# Nanobody design against the CUB domain of NAS-39

A strand surface poses two chemical problems at once: its hydrophobic side chains favor burial, while any polar group that gets covered needs a partner to replace water. The site here, on the CUB domain of the Caenorhabditis elegans zinc metalloproteinase NAS-39, mixed aromatic, aliphatic and polar residues across strands and loops. All structures and binding outcomes below were computer predictions, not measurements.

Target: CGGYLKASNGSISSPNFPEMYPNSKTCIWEIEAPDGYHIFLNFTKFNVEGMKTECAYDYVKIGDSEKLCGEYHEALLFTTPRNRVRIEFSSDSSVERDGFFANFIAD

Starting nanobody: QVQLQESGGGLVQPGGSLRLSCAASGDFDSLLVVGWYRQAPGHQRELVAVKLGRNYEIYTESVKGRFTISRDNARKMVYLQMNSLKPEDTAVYYCNAIGPGGISVVGSENGYWGQGTQVTVSS

The predicted pose of the binder on its target:
Amino acid sequence: CGGYLKASNGSISSPNFPEMYPNSKTCIWEIEAPDGYHIFLNFTKFNVEGMKTECAYDYVKIGDSEKLCGEYHEALLFTTPRNRVRIEFSSDSSVERDGFFANFIAD
Amino acid sequence: QVQLQESGGGLVQPGGSLRLSCAASGDFDSLLVVGWYRQAPGHQRELVAVKLGRNYEIYTESVKGRFTISRDNARKMVYLQMNSLKPEDTAVYYCNAIGPGGISVVGSENGYWGQGTQVTVSS
């Protein structure tokens, strides 16, 4: 899971998606777009273990954002300040959920 | 800073049309995502339509083919053209926008929200 993505669009997801993600996993994506572009992320599925106020166990982190976890029933939309973004998924030693799926585009 | 103000809501019969407007003041050109959300009584706020950058639009399934989002940078306006309105479209409609590094989630501190405009569809 993870990797370097130099493309104008694509997708990322938790390992095993749409099945439950494994425990004790770390995935790191680096997305690069042309200079002057921004990256738009549309998380169409998001169910990651944790309390939304802390995300002490499993989480997704987008660039310098706060950690994200919990279940969201509507799309989560992010924009990046620059043409590059690092996205991290981390799961701890227990409790799995359905995970996440996100599309990205550069513009 | 950007401030958003919606207008154009009202009472309309089923099958009718309305055009919602969202006027922006401040740095409109820095906004990367503009959009419309709605909230009916007793329900969570839901995405209606968003425009990502110049070329990408997302609509909730129930409004596809009936609603159109547009953005006029010269006038600093975001519009929602609503056609073939149904009673289930009744809600308060909110204009939303986010700039670079922003997040578009209900309660997000990084986004800009208007105060809302009521749309009521009934005979």
């Amino acid at each position: 899971c993870g990797g370097y993505l130099k493309a104008s669009n694509g997708s990322i997801s938790s390992p095993n998606f749409p099945e439950m993600y494994p425990n004790s996993k770390t995935c790191i994506w680096e997305i690069e777009a042309p200079d002057g572009y921004h990256i738009f992320l549309n998380f169409t599925k998001f169910n990651v273990e944790g309390m939304k106020t802390e995300c002490a166990y499993d989480y997704v982190k987008i660039g310098d954002s706060e950690k994200l976890c919990g279940e969201y029933h509507e799309a989560l939309l992010f924009t990046t300040p620059r043409n590059r973004v690092r996205i991290e998924f981390s799961s701890d030693s227990s409790v799995e959920r359905d995970g996440f799926f996100a599309n990205f585009i550069a513009d | 800073q950007v401030q958003l103000q919606e207008s154009g809501g009202g009472l309309v019969q089923p099958g009718g049309s309305l055009r919602l407007s969202c006027a922006a003041s401040g740095d409109f050109d820095s906004l990367l995502v503009v959009g419309w959300y709605r909230q009916a009584p007793g329900h969570q706020r839901e995405l209606v339509a968003v425009k990502l950058g110049r070329n990408y639009e997302i609509y909730t399934e129930s409004v596809k083919g009936r609603f159109t989002i547009s953005r006029d940078n010269a006038r600093k306006m975001v519009y929602l053209q609503m056609n073939s309105l149904k009673p289930e479209d009744t809600a308060v409609y909110y204009c939303n926008a986010i700039g670079p590094g922003g997040i578009s989630v209900v309660g997000s501190e990084n986004g800009y929200w208007g105060q809302g405009t009521q749309v009521t569809v009934s005979s």

Numbering ran sequentially along each chain, with no antibody scheme. Initially, the binder's CDR1 and CDR2 covered target Phe40 and its neighbors, and CDR3 followed the target strand from Leu76 to Thr79. Each mutant was made from the running best and compared with it. All changes were in the binder.

## 1. Gly102Leu/Val106Pro/Ser108Asp

In CDR3, Gly102 hydrogen-bonded through its backbone to target Thr79, Val106 grazed target Glu74, and Ser108 had no lasting contact. The predicted outcome was a loss of affinity. Leu102 reached target Ile62, Ser65 and Phe78, but neighboring Gly101 lost its backbone pairing with Thr79. The new packing may have distorted the loop.

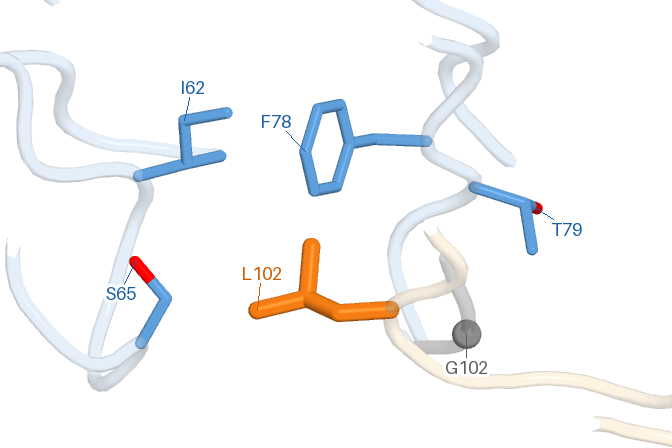
Gly102Leu beside target Ile62, Ser65, Phe78 and Thr79, with the old side chain gray, the new one orange and the target blue. These views use one predicted model apiece and draw its polar contacts as dashes; the text goes by what most predictions agree on, which may be fewer bonds.

## 2. Leu32Arg/Gly102Pro

Leu32 of CDR1 lay against target His38, Phe40 and Thr79, which Gly102 also held. All told, this mutant was predicted to bind more weakly. The binder shifted, and Arg32 hydrogen-bonded to target His38 and Thr80. Proline, which lacks a backbone NH, did not keep the bonds to Thr79, a plausible cost.

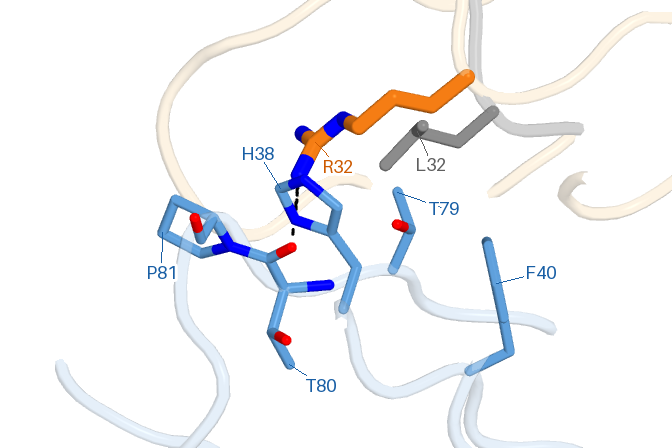
Leu32Arg with target His38, Phe40, Thr79, Thr80 and Pro81.

## 3. Ile58Val

Ile58 of CDR2 only brushed target Asn42 and Leu77. Per the model, the change probably left recognition intact, and it was not kept. Valine still brushed Asn42, so the missing methyl group apparently mattered little.

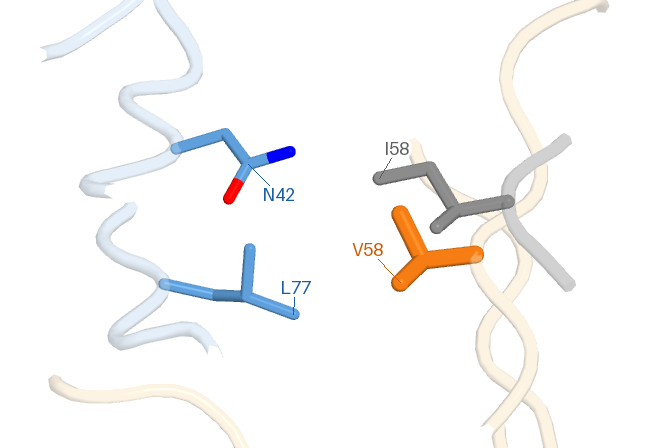
Ile58Val near target Asn42 and Leu77.

## 4. Ile98Leu/Gly102Leu/Asn110Tyr

Ile98 and Gly102 both met target Thr79, whereas Asn110 made no persistent contact. Affinity was predicted to fall. Neither Leu98 nor Tyr110 engaged the target, and Gly101 and Leu102 lost their main-chain pairing with Thr79, suggesting a loosened CDR3.

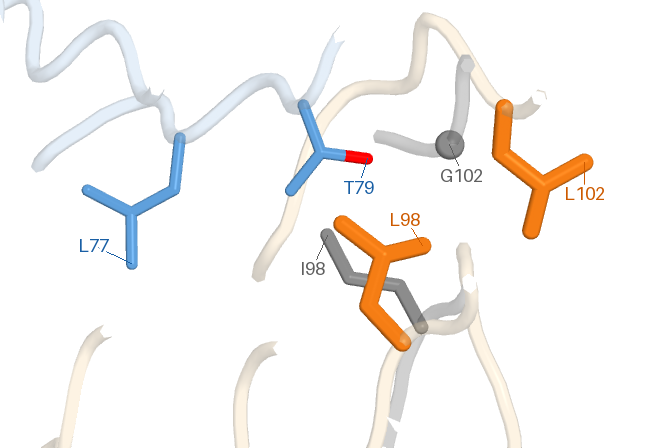
Gly102Leu and Ile98Leu near target Leu77 and Thr79.

## 5. Leu32Phe/Val33Phe/Ile58Val

Leu32 and Val33 shared target Phe40, with Ile58 at the periphery. Overall, weaker binding was expected, and no reliable pose emerged. Since Ile58Val alone had been neutral, crowding by one or both new rings was the likelier cause.

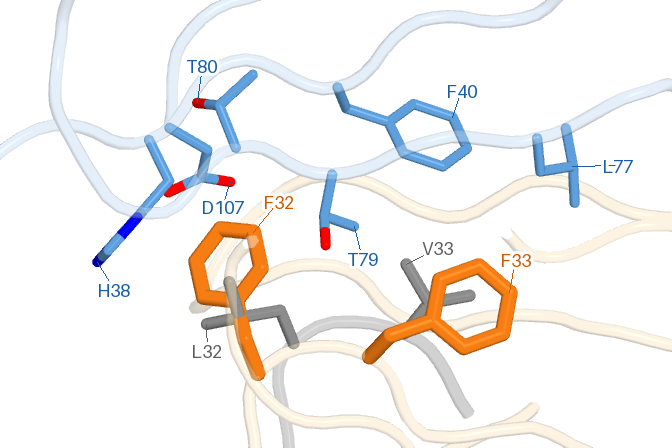
Leu32Phe and Val33Phe with target His38, Phe40 and Thr79.

## 6. Ile103Trp/Ser104Phe

Ile103 rested on target Phe78, and Ser104 paired its backbone with target Leu77. In the model, these changes probably impaired recognition. Trp103 reached a hydrophobic patch including target Phe43, Val60, Ile62 and Leu68, and Phe104 kept the pairing. However, binder Leu32, Val50 and Leu52 lost packing, so the added bulk may have lifted the other loops.

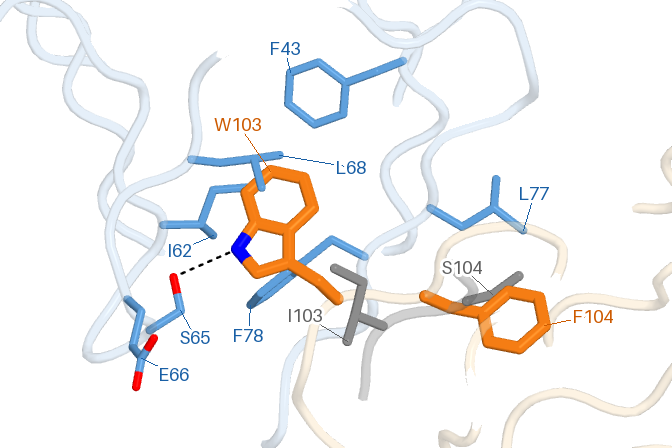
Ile103Trp and Ser104Phe with target Phe43, Ile62, Leu68, Leu77 and Phe78.

## 7. Gly101Lys

Gly101 hydrogen-bonded through its backbone to target Thr79. The prediction was essentially unchanged affinity, and the change was not kept. The binder moved, leaving Lys101 just grazing target Pro81. New packing by binder Ile58 and Ile103 may have offset the lost bonds.

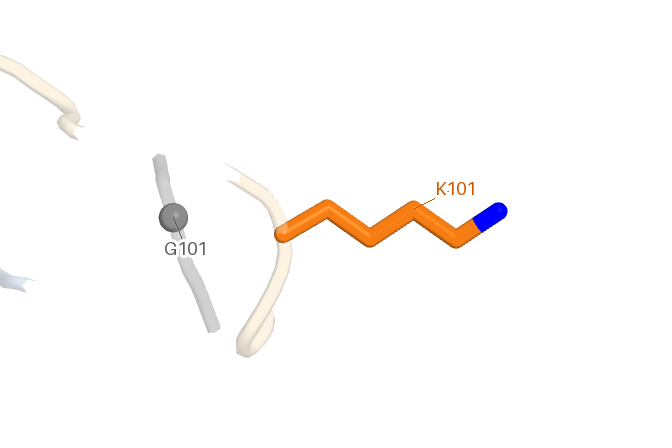
Gly101Lys, with the old binder laid onto the new pose and no target residue close enough to draw.

## 8. Tyr56His/Ile103Arg

Tyr56 of CDR2 leaned on target Ile105, and Ile103 on target Phe78. On balance, this mutant was predicted to bind more strongly, and it became the running best. His56 kept Ile105 and hydrogen-bonded to target Asp107. Arg103 kept Phe78 and bonded to the backbone of target Glu66. Each added a polar contact while preserving packing, so either could have helped.

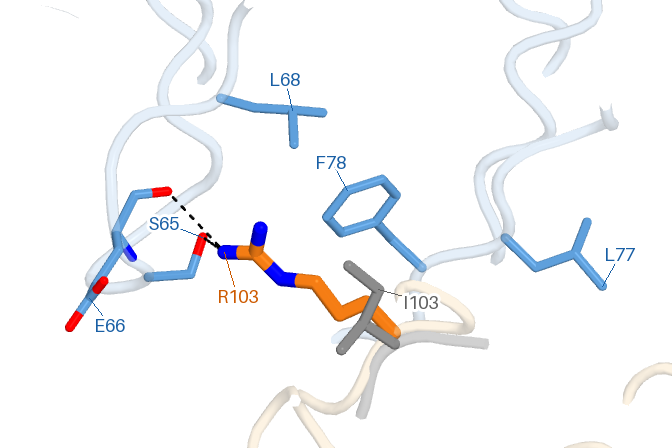
Ile103Arg with target Ser65, Glu66, Leu68 and Phe78.

## 9. Gly102Ser

Gly102 still held target Thr79 through its backbone. By the model's account, serine probably impaired recognition. The bonds survived, but binder Gln44 lost target His73 and binder Ile98 lost target Leu77. Even a small side chain may have disturbed a loop shape that suited glycine.

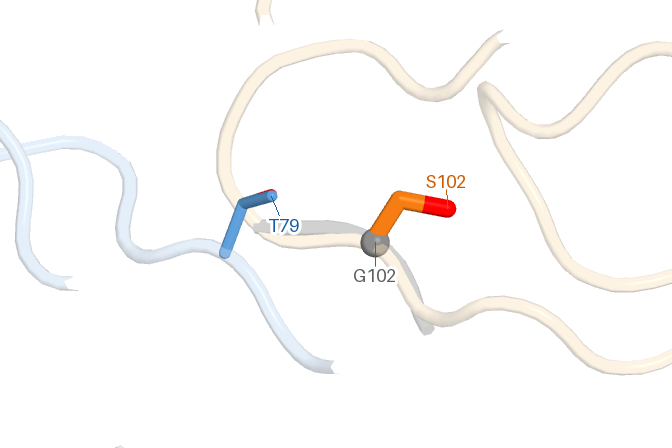
Gly102Ser beside target Thr79.

## 10. Ile98Val/Gly102Ser

Ile98 now spanned target Leu77 and Thr79, with Gly102 also on Thr79. The computed outcome was lower affinity. Ser102 kept its bonds, while the shorter Val98 had no stable contact. Gly102Ser had already lost alone, leaving valine's share uncertain.

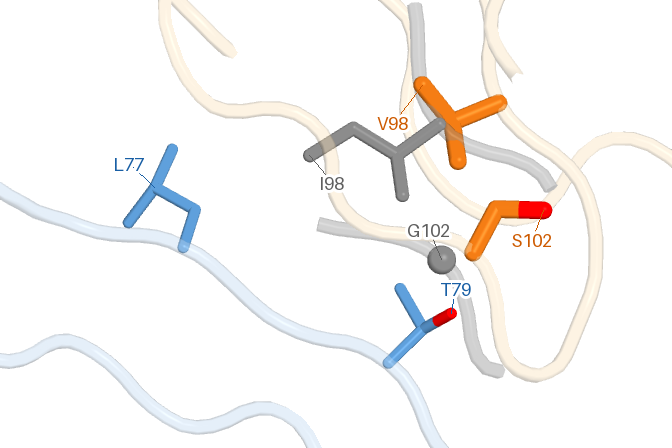
Gly102Ser and Ile98Val near target Leu77 and Thr79.

## 11. Ile58Pro/Ile98Thr/Arg103Phe

Ile58 skimmed target Asn42, Ile98 covered target Leu77 and Thr79, and Arg103 bridged target Glu66 and Phe78. Taken together, the changes were predicted to weaken binding. Pro58 lost contact, Thr98 hydrogen-bonded to Thr79, and Phe103 reached target Ile62, Leu68 and Leu76. Binder Gly99, Gly101 and Gly102 all lost bonds to Thr79, which perhaps outweighed the extra burial.

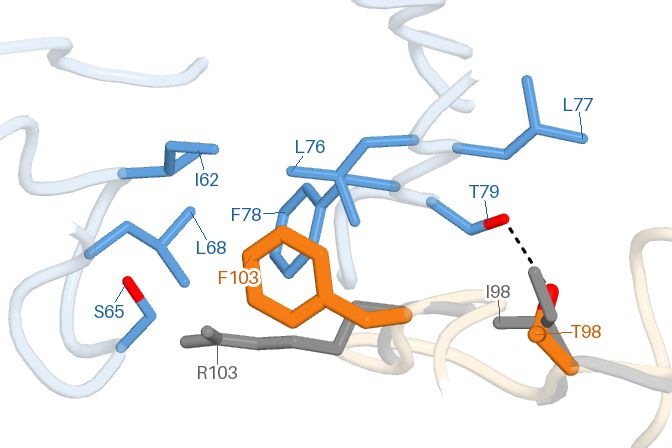
Arg103Phe and Ile98Thr with target Ile62, Leu68, Leu76, Phe78 and Thr79.

## 12. Leu32Asp/Ser104Lys

Leu32 sat on target His38, Phe40 and Thr79, and Ser104 on target Leu77. Modelled recognition was severely impaired, with no trustworthy pose. Both changes put charge against largely nonpolar surface, where shedding water was probably costly.

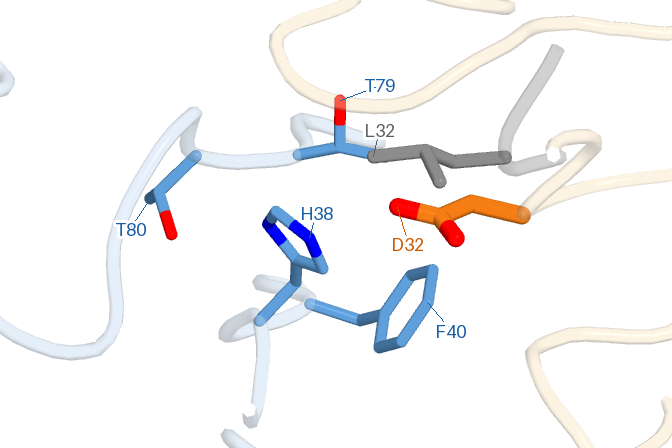
Leu32Asp with target His38, Phe40, Thr79 and Thr80.

## 13. Gly53Arg

Gly53 of CDR2 made only glancing contact with target Phe40 and Asp107. The predicted outcome was a gain of affinity, making this the running best. Arg53 bonded to Asp107 through its backbone, without a salt bridge. Binder Leu52 also gained Asp107, and binder Tyr37 reached target Ala75 and Leu77. Although some contacts were lost, the binder seemed to settle more favorably.

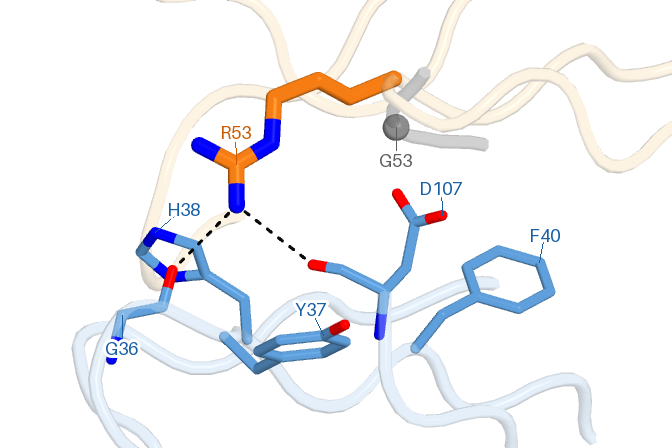
Gly53Arg with target Gly36, Tyr37, His38, Phe40 and Asp107.

## 14. Ser104Leu

Ser104 lay against target Leu77 and hydrogen-bonded to its backbone through both main chain and side chain. All told, the mutant was predicted to bind far more weakly. Leucine kept the main-chain pairing but lacked the hydroxyl. Binder Val105 gained target Tyr72 and Leu76, while framework Tyr37 and Gln44 lost contacts. In this loop context, the trade was apparently poor.

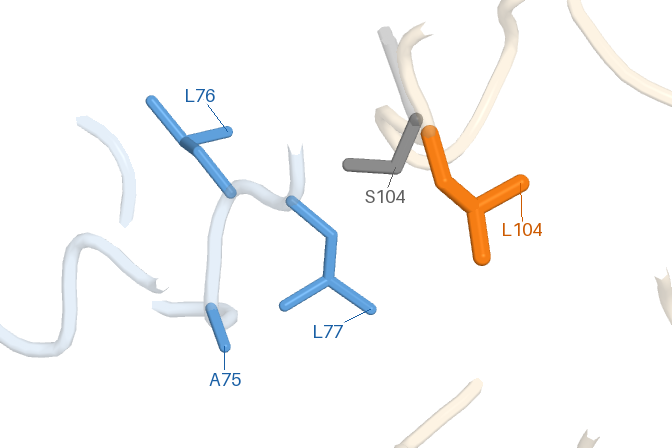
Ser104Leu with target Ala75, Leu76 and Leu77.

## 15. Ser104Leu/Val106Pro/Gly107Asp

Ser104 held target Leu77, while Val106 and Gly107 had no sustained contact. Per the model, the combination probably enhanced recognition, and it became the running best. Leu104 and Val105 behaved as in the previous mutant, Pro106 packed against target Tyr72 and Glu74, and binder Asp107 remained unengaged. One or both added changes thus reversed the penalty of Leu104, perhaps by proline stiffening the loop against Tyr72.

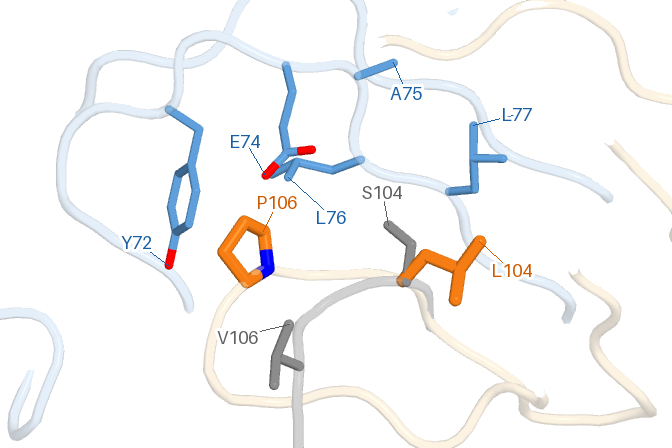
Ser104Leu and Val106Pro with target Tyr72, Glu74, Leu76 and Leu77.

## 16. Leu32His/Arg54His/Gly102Tyr

Leu32 touched target His38 and Thr79, Arg54 engaged target Tyr37 and Asp107, and Gly102 bonded to Thr79. A large loss of affinity was predicted. His54 kept both partners, but His32 kept only His38, and Tyr102 lost the Thr79 bonds. Framework Arg45 also lost its salt bridge to target Glu74. Weakened anchoring at Thr79 was one likely contributor.

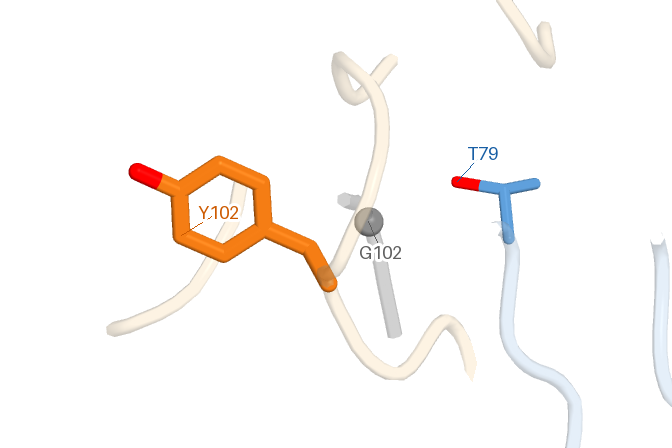
Gly102Tyr beside target Thr79.

## 17. Gly101Ala

Gly101 again paired with target Thr79. In the end, this mutant was expected to bind far more weakly. Ala101 kept the bonds and added packing on target Pro81, while binder Arg45 lost packing on target Glu74. These contacts did not explain so large a drop, especially as lysine had been tolerated in an earlier background and a shifted pose.

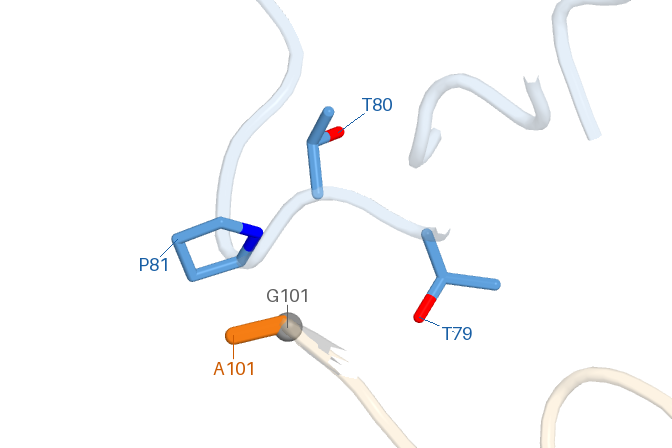
Gly101Ala with target Thr79, Thr80 and Pro81.

## What the predictions favored

Mutant 15 was the overall best, with a confidently modelled interface and far better predicted binding than the start. It carried Gly53Arg/Tyr56His/Ile103Arg/Ser104Leu/Val106Pro/Gly107Asp.

Final nanobody: QVQLQESGGGLVQPGGSLRLSCAASGDFDSLLVVGWYRQAPGHQRELVAVKLRRNHEIYTESVKGRFTISRDNARKMVYLQMNSLKPEDTAVYYCNAIGPGGRLVPDSENGYWGQGTQVTVSS

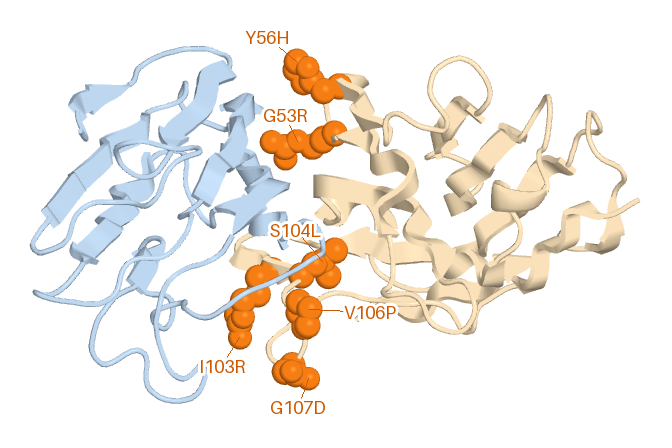
The final complex, with the target pale blue, the binder pale orange and side chains that differ from the start as orange spheres.

The predictions favored a CDR3 that paired its backbone with target Leu77 and Thr79, with glycine at binder positions 101 and 102 and isoleucine at 98. Arg103 suited target Phe78, offering a nonpolar stem and a polar tip. Val105 and Pro106 supplied compact hydrophobic cover around target Tyr72, and Leu104 was favored only alongside Pro106 and binder Asp107.

Elsewhere, the models favored aliphatic Leu32, Val33 and Leu52 over target His38, Phe40 and Ile105, with His56 also on Ile105. Binder Arg53 and Arg54 hydrogen-bonded to target Asp107, and framework Arg45 countered target Glu74.

Any side chain tried at binder position 102 was disfavored. So were mutants with charge or rings at 32, or aromatics at 103, although these were tested only in combination. Extra hydrophobic burial generally brought no predicted benefit when it came with weaker anchoring at target Thr79.